Scientist: The target is a BON domain-containing protein from Sinorhizobium, or possibly one domain of it: MSDTSNIFHVFPKKTKKRSEEPDIETAVTQALSSTGALDASYVFVTADGAEVTLAGWVHTRREIATAIDIACSVSGVRAVRNELSLD

The binder, numbered sequentially rather than by an antibody scheme, starts as this nanobody: QVQLVESGGGLVQPGGSLRLSCAASGFTLSDYGVGWFRQDPGKEREFVAALSGGLDITAYADSVKGRFTISRDNAKNTLYLQMNNPKPEDTAVYYCARTDGDWIALSDDLYDYWGQGTQVTVSS

The predicted pose of the binder on its target:
Amino acid sequence: MSDTSNIFHVFPKKTKKRSEEPDIETAVTQALSSTGALDASYVFVTADGAEVTLAGWVHTRREIATAIDIACSVSGVRAVRNELSLD
Amino acid sequence: QVQLVESGGGLVQPGGSLRLSCAASGFTLSDYGVGWFRQDPGKEREFVAALSGGLDITAYADSVKGRFTISRDNAKNTLYLQMNNPKPEDTAVYYCARTDGDWIALSDDLYDYWGQGTQVTVSS
């Protein structure tokens, strides 16, 4: 796993299991971080198979909609549950 | 008994507009994730749009973003799909559907209840 100062490394610090392919949880996390359309610093992603949950905090209701739209666009995602709160 | 009934399909010219309706009975639309799918004969059913129940959060297939809008009228318990600037590739039978909870589902096998569909034909 990457080592950055974002909250991703604080919350899901499971010792990395080397997988050859990025899982859906990682792919959604990367898409949210690279978008520039929202502040993903306090967003964390969990996945149960192809069903993704977004939790944490964003600044606006528009950012909730953006985060869900990005997650839905990631290959392999079949459902998105919103647990984001407004800061 | 849960029921979903689509209406409003028909023939439309490219660049026009058409609004589909889905009248729901037996449940309250705002309690559940709902969506629109479409299918050409001989093809798999394709996701078009979804709407969450609680916060009205939307998701769209890339092929319809900016042209189609999903919405609902809670007083009429009716879901809508506004189809602006339709193209010949939008020709299909359109189905509305409901999940078993308040979430956005992008795959048809996550939807429990389905309407019978309404045909939309975009002239070429």
């Amino acid at each position: 796993m990457s080592d950055t100062s974002n909250i991703f490394h604080v919350f899901p610090k499971k010792t990395k299991k080397r997988s050859e392919e990025p899982d859906i949880e990682t792919a959604v996390t990367q898409a949210l971080s690279s978008t520039g359309a929202l502040d993903a610093s306090y967003v964390f992603v969990t996945a149960d198979g192809a069903e993704v949950t977004l939790a944490g905090w964003v600044h606006t209701r528009r950012e909730i909609a953006t985060a869900i739209d990005i997650a839905c666009s990631v290959s392999g995602v079949r459902a998105v549950r919103n647990e984001l709160s407004l800061d | 008994q849960v029921q979903l009934v689509e209406s409003g399909g028909g023939l439309v010219q490219p660049g026009g507009s058409l609004r589909l309706s889905c009248a729901a009975s037996g449940f309250t639309l705002s309690d559940y994730g709902v969506g629109w799918f479409r299918q050409d004969p001989g093809k798999e059913r394709e996701f078009v749009a979804a709407l969450s129940g609680g916060l009205d959060i939307t998701a769209y297939a890339d092929s319809v973003k900016g042209r189609f809008t999903i919405s609902r009228d809670n007083a009429k318990n009716t879901l809508y799909l506004q189809m602006n600037n339709p193209k010949p590739e939008d020709t299909a039978v359109y189905y509305c559907a409901r999940t078993d909870g308040d979430w956005i589902a992008l795959s048809d096998d996550l939807y429990d209840y389905w309407g019978q569909g309404t045909q939309v034909t975009v002239s070429s």

Which site are we looking at?

Colleague: A helix, the neighbouring strands and a connecting loop, although the starting nanobody has no reliable placement there. Every structure and binding outcome here is computed, not measured.

Scientist: What does Ile57Phe, in CDR2, do to affinity?

Colleague: It raises predicted affinity greatly and becomes the running best. The nanobody now settles into place, with its Phe57 against the target's Arg61, Ile64, Ala65 and Ile68. A broad ring probably covers this largely nonpolar helix face better than branched isoleucine.

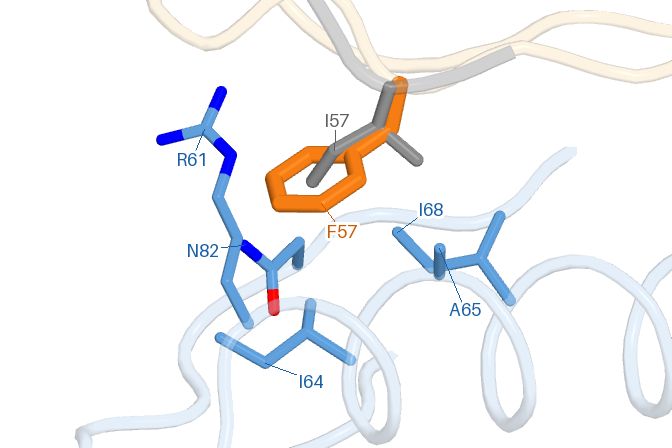
Ile57Phe by target Arg61, Ile64, Ala65 and Ile68, with the old side chain gray, the new orange and target residues blue. These views use one predicted model apiece and draw its polar contacts as dashes; the description keeps to bonds found in a majority of the models.

Scientist: Does Phe57Tyr weaken or strengthen binding?

Colleague: Neither; predicted binding is steady, so Phe57 stays. Tyrosine loses the target's Arg61 but still covers Ile64, Ala65 and Ile68, suggesting that the ring matters and the hydroxyl adds little.

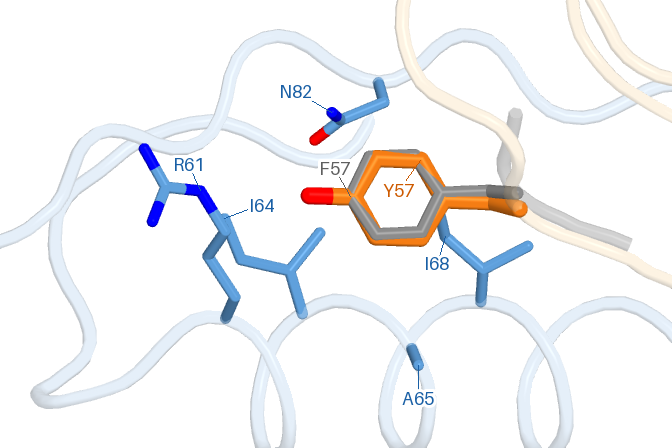
Phe57Tyr by target Arg61, Ile64, Ala65 and Ile68.

Scientist: Should I worry about Ile104Phe, in CDR3?

Colleague: Yes, binding is predicted to worsen sharply. Ile104 makes a backbone-to-backbone hydrogen bond with the target's Val80, whereas this candidate has no dependable placement. The larger side chain may be hard to accommodate there.

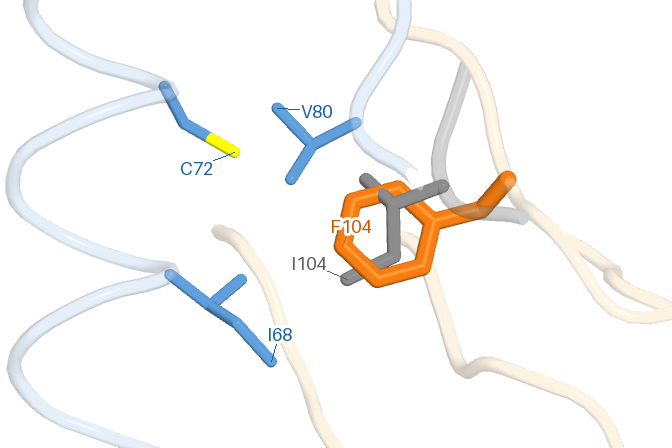
Ile104Phe by target Ile68, Cys72 and Val80.

Scientist: True or false: Asp102Leu, in CDR3, would cost some binding.

Colleague: True, predicted binding drops. Asp102 forms a salt bridge with the target's Arg81, and uncharged leucine finds no lasting contact to replace it.

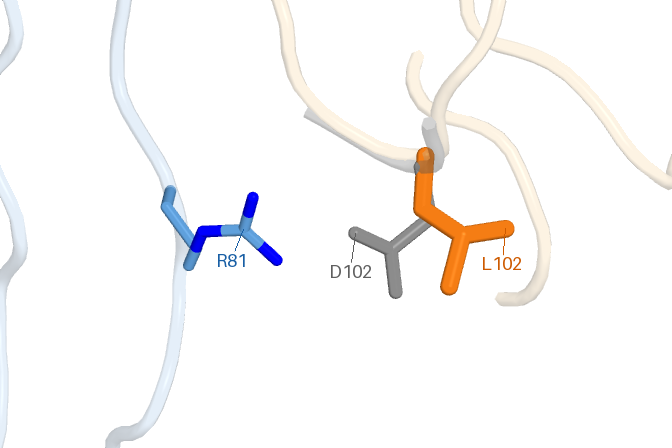
Asp102Leu by target Arg81.

Scientist: Can Trp103Tyr, next door, out-bind the running best?

Colleague: Yes, it is predicted to, and it is carried forward. Tryptophan rests on the target's Arg81, while tyrosine reaches Ala79 too. The smaller ring seems to fit this strand better, even though the binder's Asp102 loses its salt bridge.

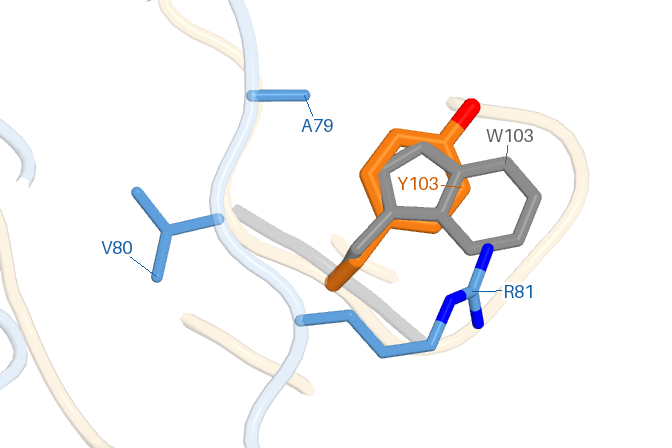
Trp103Tyr by target Ala79, Val80 and Arg81.

Scientist: What does Gly101Glu + Asp112Asn, both in CDR3, do to affinity?

Colleague: It leaves predicted affinity about the same, so neither is kept. Glu101 gains a salt bridge to the target's Arg81 where glycine had no stable contact, and position 112 stays disengaged. An exposed charge pair may barely repay the cost of shedding water.

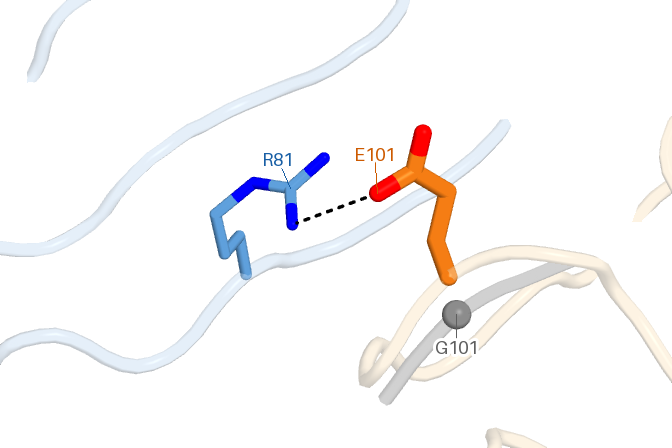
Gly101Glu by target Arg81.

Scientist: Does Ser107Pro, also in CDR3, weaken or strengthen binding?

Colleague: It weakens predicted binding. Both residues lie against the target's Arg78, so the contacts don't explain it. Proline might constrain the loop awkwardly.

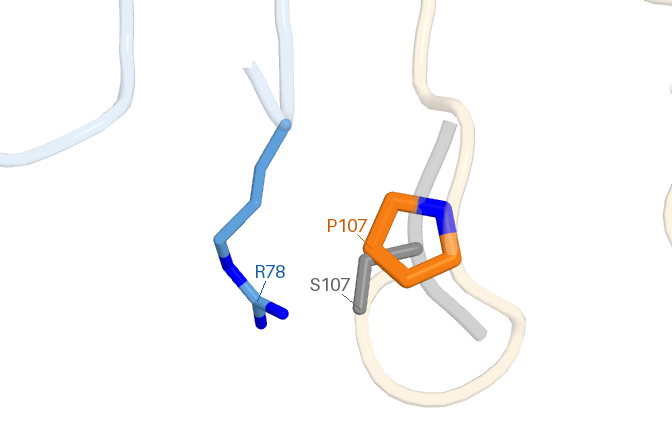
Ser107Pro by target Arg78.

Scientist: Should I worry about Ser52Thr + Leu55Glu, in CDR2?

Colleague: No, it is expected to enhance binding, and it becomes the running best. Glu55 keeps leucine's backbone hydrogen bond to the target's Arg61 and adds a hydrogen bond to Asn82, while the binder's Ala59 slips off target Cys72. Position 52 has no regular contact either way. The new bond may help, but neither mutation is tested alone.

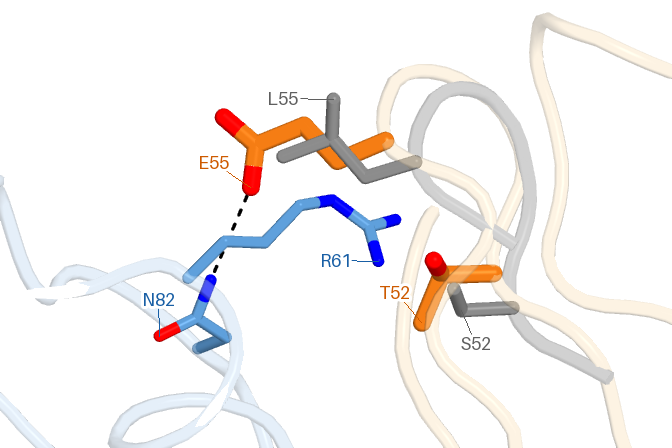
Ser52Thr + Leu55Glu with target Arg61 and Asn82.

Scientist: True or false: going back with Tyr103Trp would cost some binding.

Colleague: True, modelled binding falls. Tryptophan keeps the target's Arg81 but gives up Ala79, and binder Glu55 loses its bond to target Asn82. New packing by the binder's Ala59 and Ile104 against target Cys72 apparently doesn't compensate.

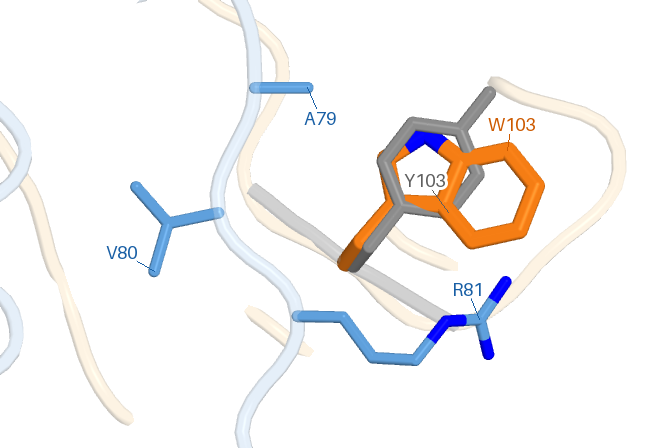
Tyr103Trp by target Ala79, Val80 and Arg81.

Scientist: Can Ile104Phe, on this newer background, out-bind the running best?

Colleague: No, it is predicted to fall short. This time phenylalanine keeps the backbone bond to the target's Val80 and adds packing against Ile68, Cys72 and Val80. Those contacts don't account for the loss, though fitting the ring could strain the loop.

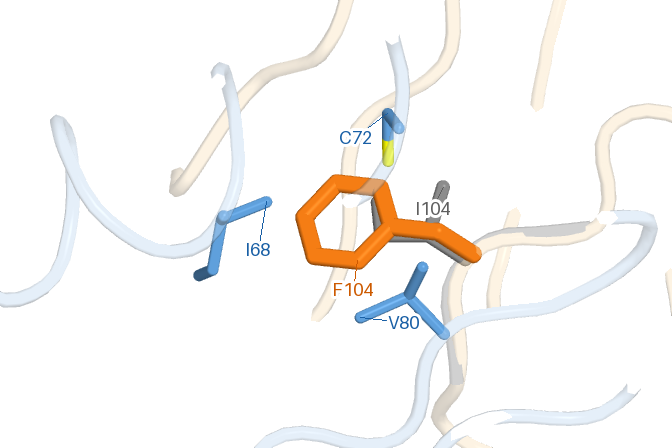
Ile104Phe by target Ile68, Cys72 and Val80.

Scientist: What does Phe57His + Ala105Lys do to affinity?

Colleague: It reduces predicted affinity. Histidine keeps the target's Ile64 and Ile68 and hydrogen-bonds to Asn82, but loses Arg61 and Ala65. In CDR3, position 105 only grazes target Arg78 and Ala79 either way. A smaller, more polar ring may suit the helix less, although lysine could share the blame.

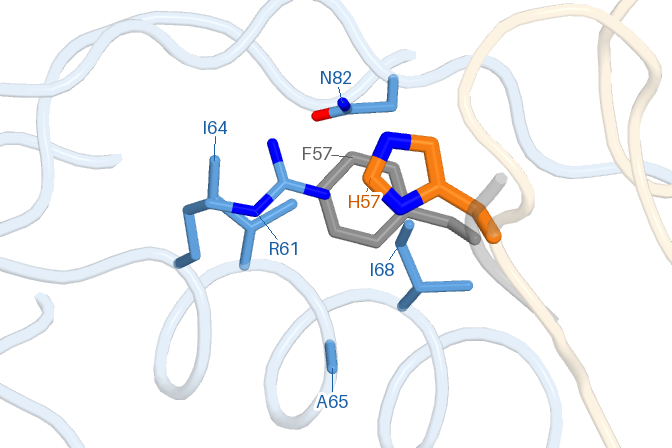
Phe57His by target Arg61, Ile64, Ala65, Ile68 and Asn82.

Scientist: Does Phe57Gly weaken or strengthen binding?

Colleague: It weakens modelled binding. The ring's helix packing shrinks to a brush with the target's Ile68, and binder Glu55 loses both hydrogen bonds. That suggests the ring also steadies the surrounding CDR2.

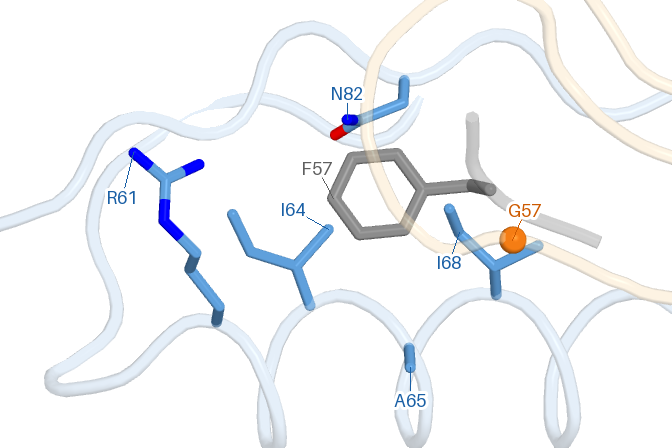
Phe57Gly by target Arg61, Ile64, Ala65 and Ile68.

Scientist: Should I worry about Asp109Asn, in CDR3?

Colleague: No, predicted binding is about level, and Asp109 stays. Its salt bridge with the target's Arg78 becomes a hydrogen bond with asparagine, so a neutral polar partner seems sufficient.

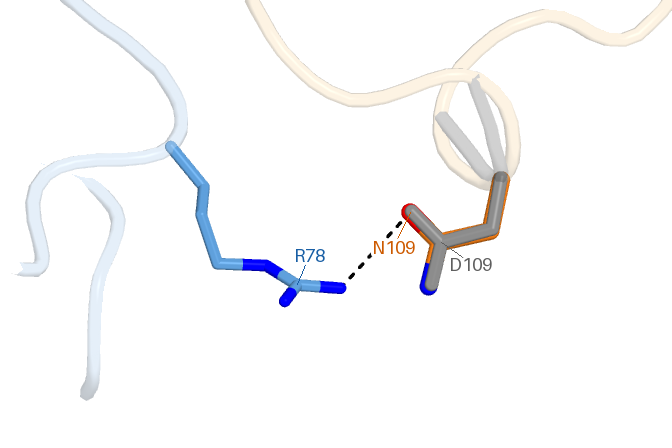
Asp109Asn by target Arg78.

Scientist: True or false: Tyr103Phe + Leu106Glu, in CDR3, would cost some binding.

Colleague: True, the predicted loss is large, with no convincing placement left. Tyr103, which lay on the target's Ala79 and Arg81, loses its hydroxyl. Leu106 nestled against target Cys72, Val77 and Arg78, pairing backbones with Arg78. Putting a charge in that mostly nonpolar spot is the likelier cause, though it isn't isolated.

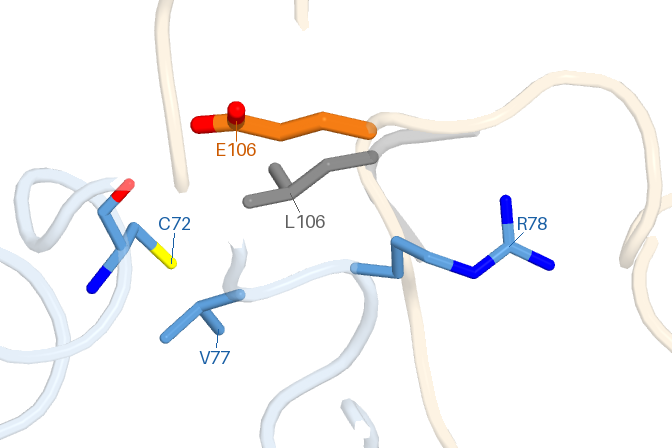
Leu106Glu, laid onto the earlier design's pose, by target Cys72, Val77 and Arg78.

Scientist: Can Ala59Trp + Asp109Trp out-bind the running best?

Colleague: No, predicted binding falls far short. In CDR2, Trp59 presses on the target's Cys72, which alanine only skimmed, while Trp109 loses the salt bridge to target Arg78. The nanobody shifts, losing its Glu55 hydrogen bonds and the salt bridge from its Lys65 to target Asp69. Either bulky ring could be responsible.

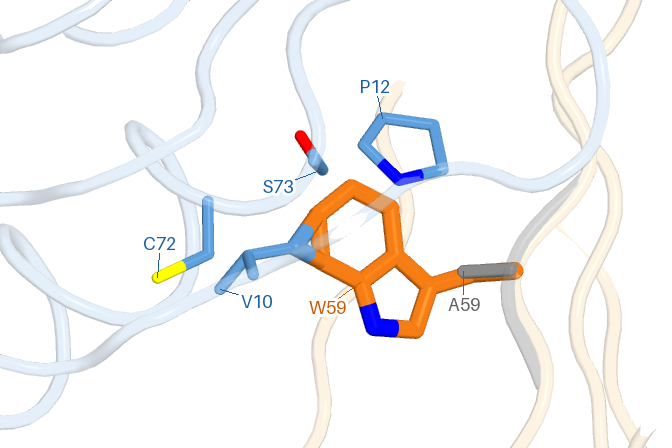
Ala59Trp, with the old binder laid onto the new pose, by target Val10, Pro12, Cys72 and Ser73.

Scientist: What does Asp102His do to affinity?

Colleague: It reduces computed affinity. Both residues only brush the target's Arg81, but binder Glu55 loses its two hydrogen bonds. Since leucine also fares worse here, a negative charge near that arginine may help even without a salt bridge.

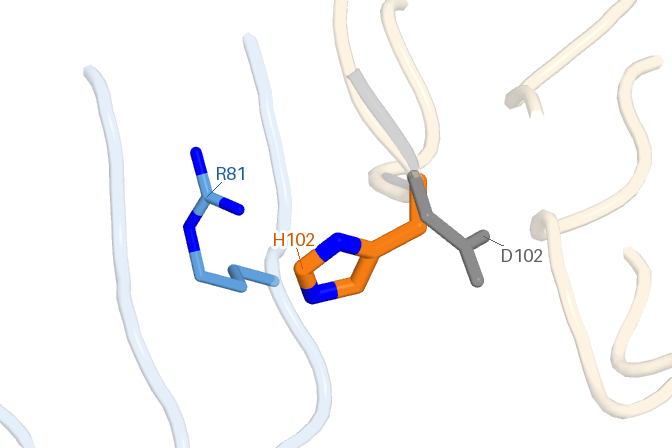
Asp102His by target Arg81.

Scientist: Does Leu106Asp + Ser107Ala weaken or strengthen binding?

Colleague: It greatly weakens predicted binding, leaving no settled arrangement. Aspartate replaces the leucine lying on the target's Cys72, Val77 and Arg78, and alanine replaces a serine that hydrogen-bonds to Arg78. Charge at 106 is again suspect, but the two effects can't be separated.

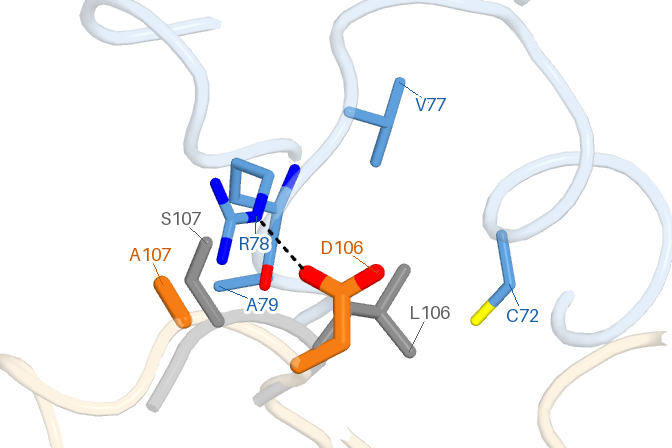
Leu106Asp + Ser107Ala by target Cys72, Val77, Arg78 and Ala79.

Scientist: Should I worry about Leu106Pro + Leu110Ala, in CDR3?

Colleague: Yes, binding is predicted to worsen. Pro106 keeps leucine's packing partners but loses the backbone bond to the target's Arg78, plausibly because proline has no amide hydrogen. Ala110 still touches that arginine, while binder Glu55 loses target Asn82. Either mutation may contribute.

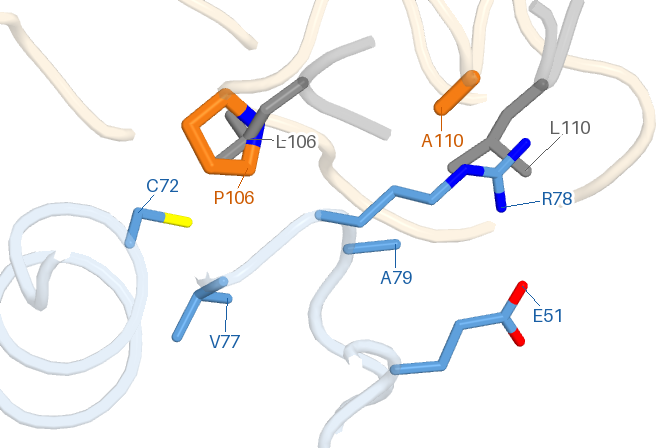
Leu106Pro + Leu110Ala by target Glu51, Cys72, Val77, Arg78 and Ala79.

Scientist: Which candidate is best overall?

Colleague: Ser52Thr + Leu55Glu + Ile57Phe + Trp103Tyr, predicted to bind far better than the start: QVQLVESGGGLVQPGGSLRLSCAASGFTLSDYGVGWFRQDPGKEREFVAALTGGEDFTAYADSVKGRFTISRDNAKNTLYLQMNNPKPEDTAVYYCARTDGDYIALSDDLYDYWGQGTQVTVSS

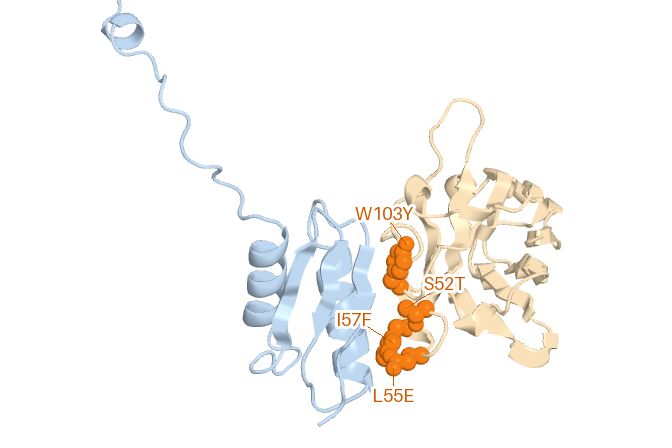
The whole final complex, with the target pale blue, the binder pale orange and side chains that differ from the start as orange spheres.

Scientist: So what does this target want from a binder?

Colleague: On the target's helix, the predictions favor phenylalanine or tyrosine at binder position 57, covering Ile64, Ala65 and Ile68. Nearby they favor the binder's Thr52 and Glu55 as a pair, with the backbones of Glu55 and Asp56 bonding to target Arg61. Framework Lys65 adds a salt bridge to target Asp69.

Along the target's loop and strand, they favor a CDR3 whose Ile104 and Leu106 pair backbones with target Val80 and Arg78. That CDR3 does best with tyrosine rather than tryptophan at 103 and aspartate at 102, while its Ser107, Leu110 and either aspartate or asparagine at 109 surround target Arg78.

They disfavor removing the ring at 57, phenylalanine at 104 and proline at 107. From paired mutations only, they also caution against acids or proline at 106 and tryptophans at 59 and 109. An added contact alone is no assurance of better predicted binding.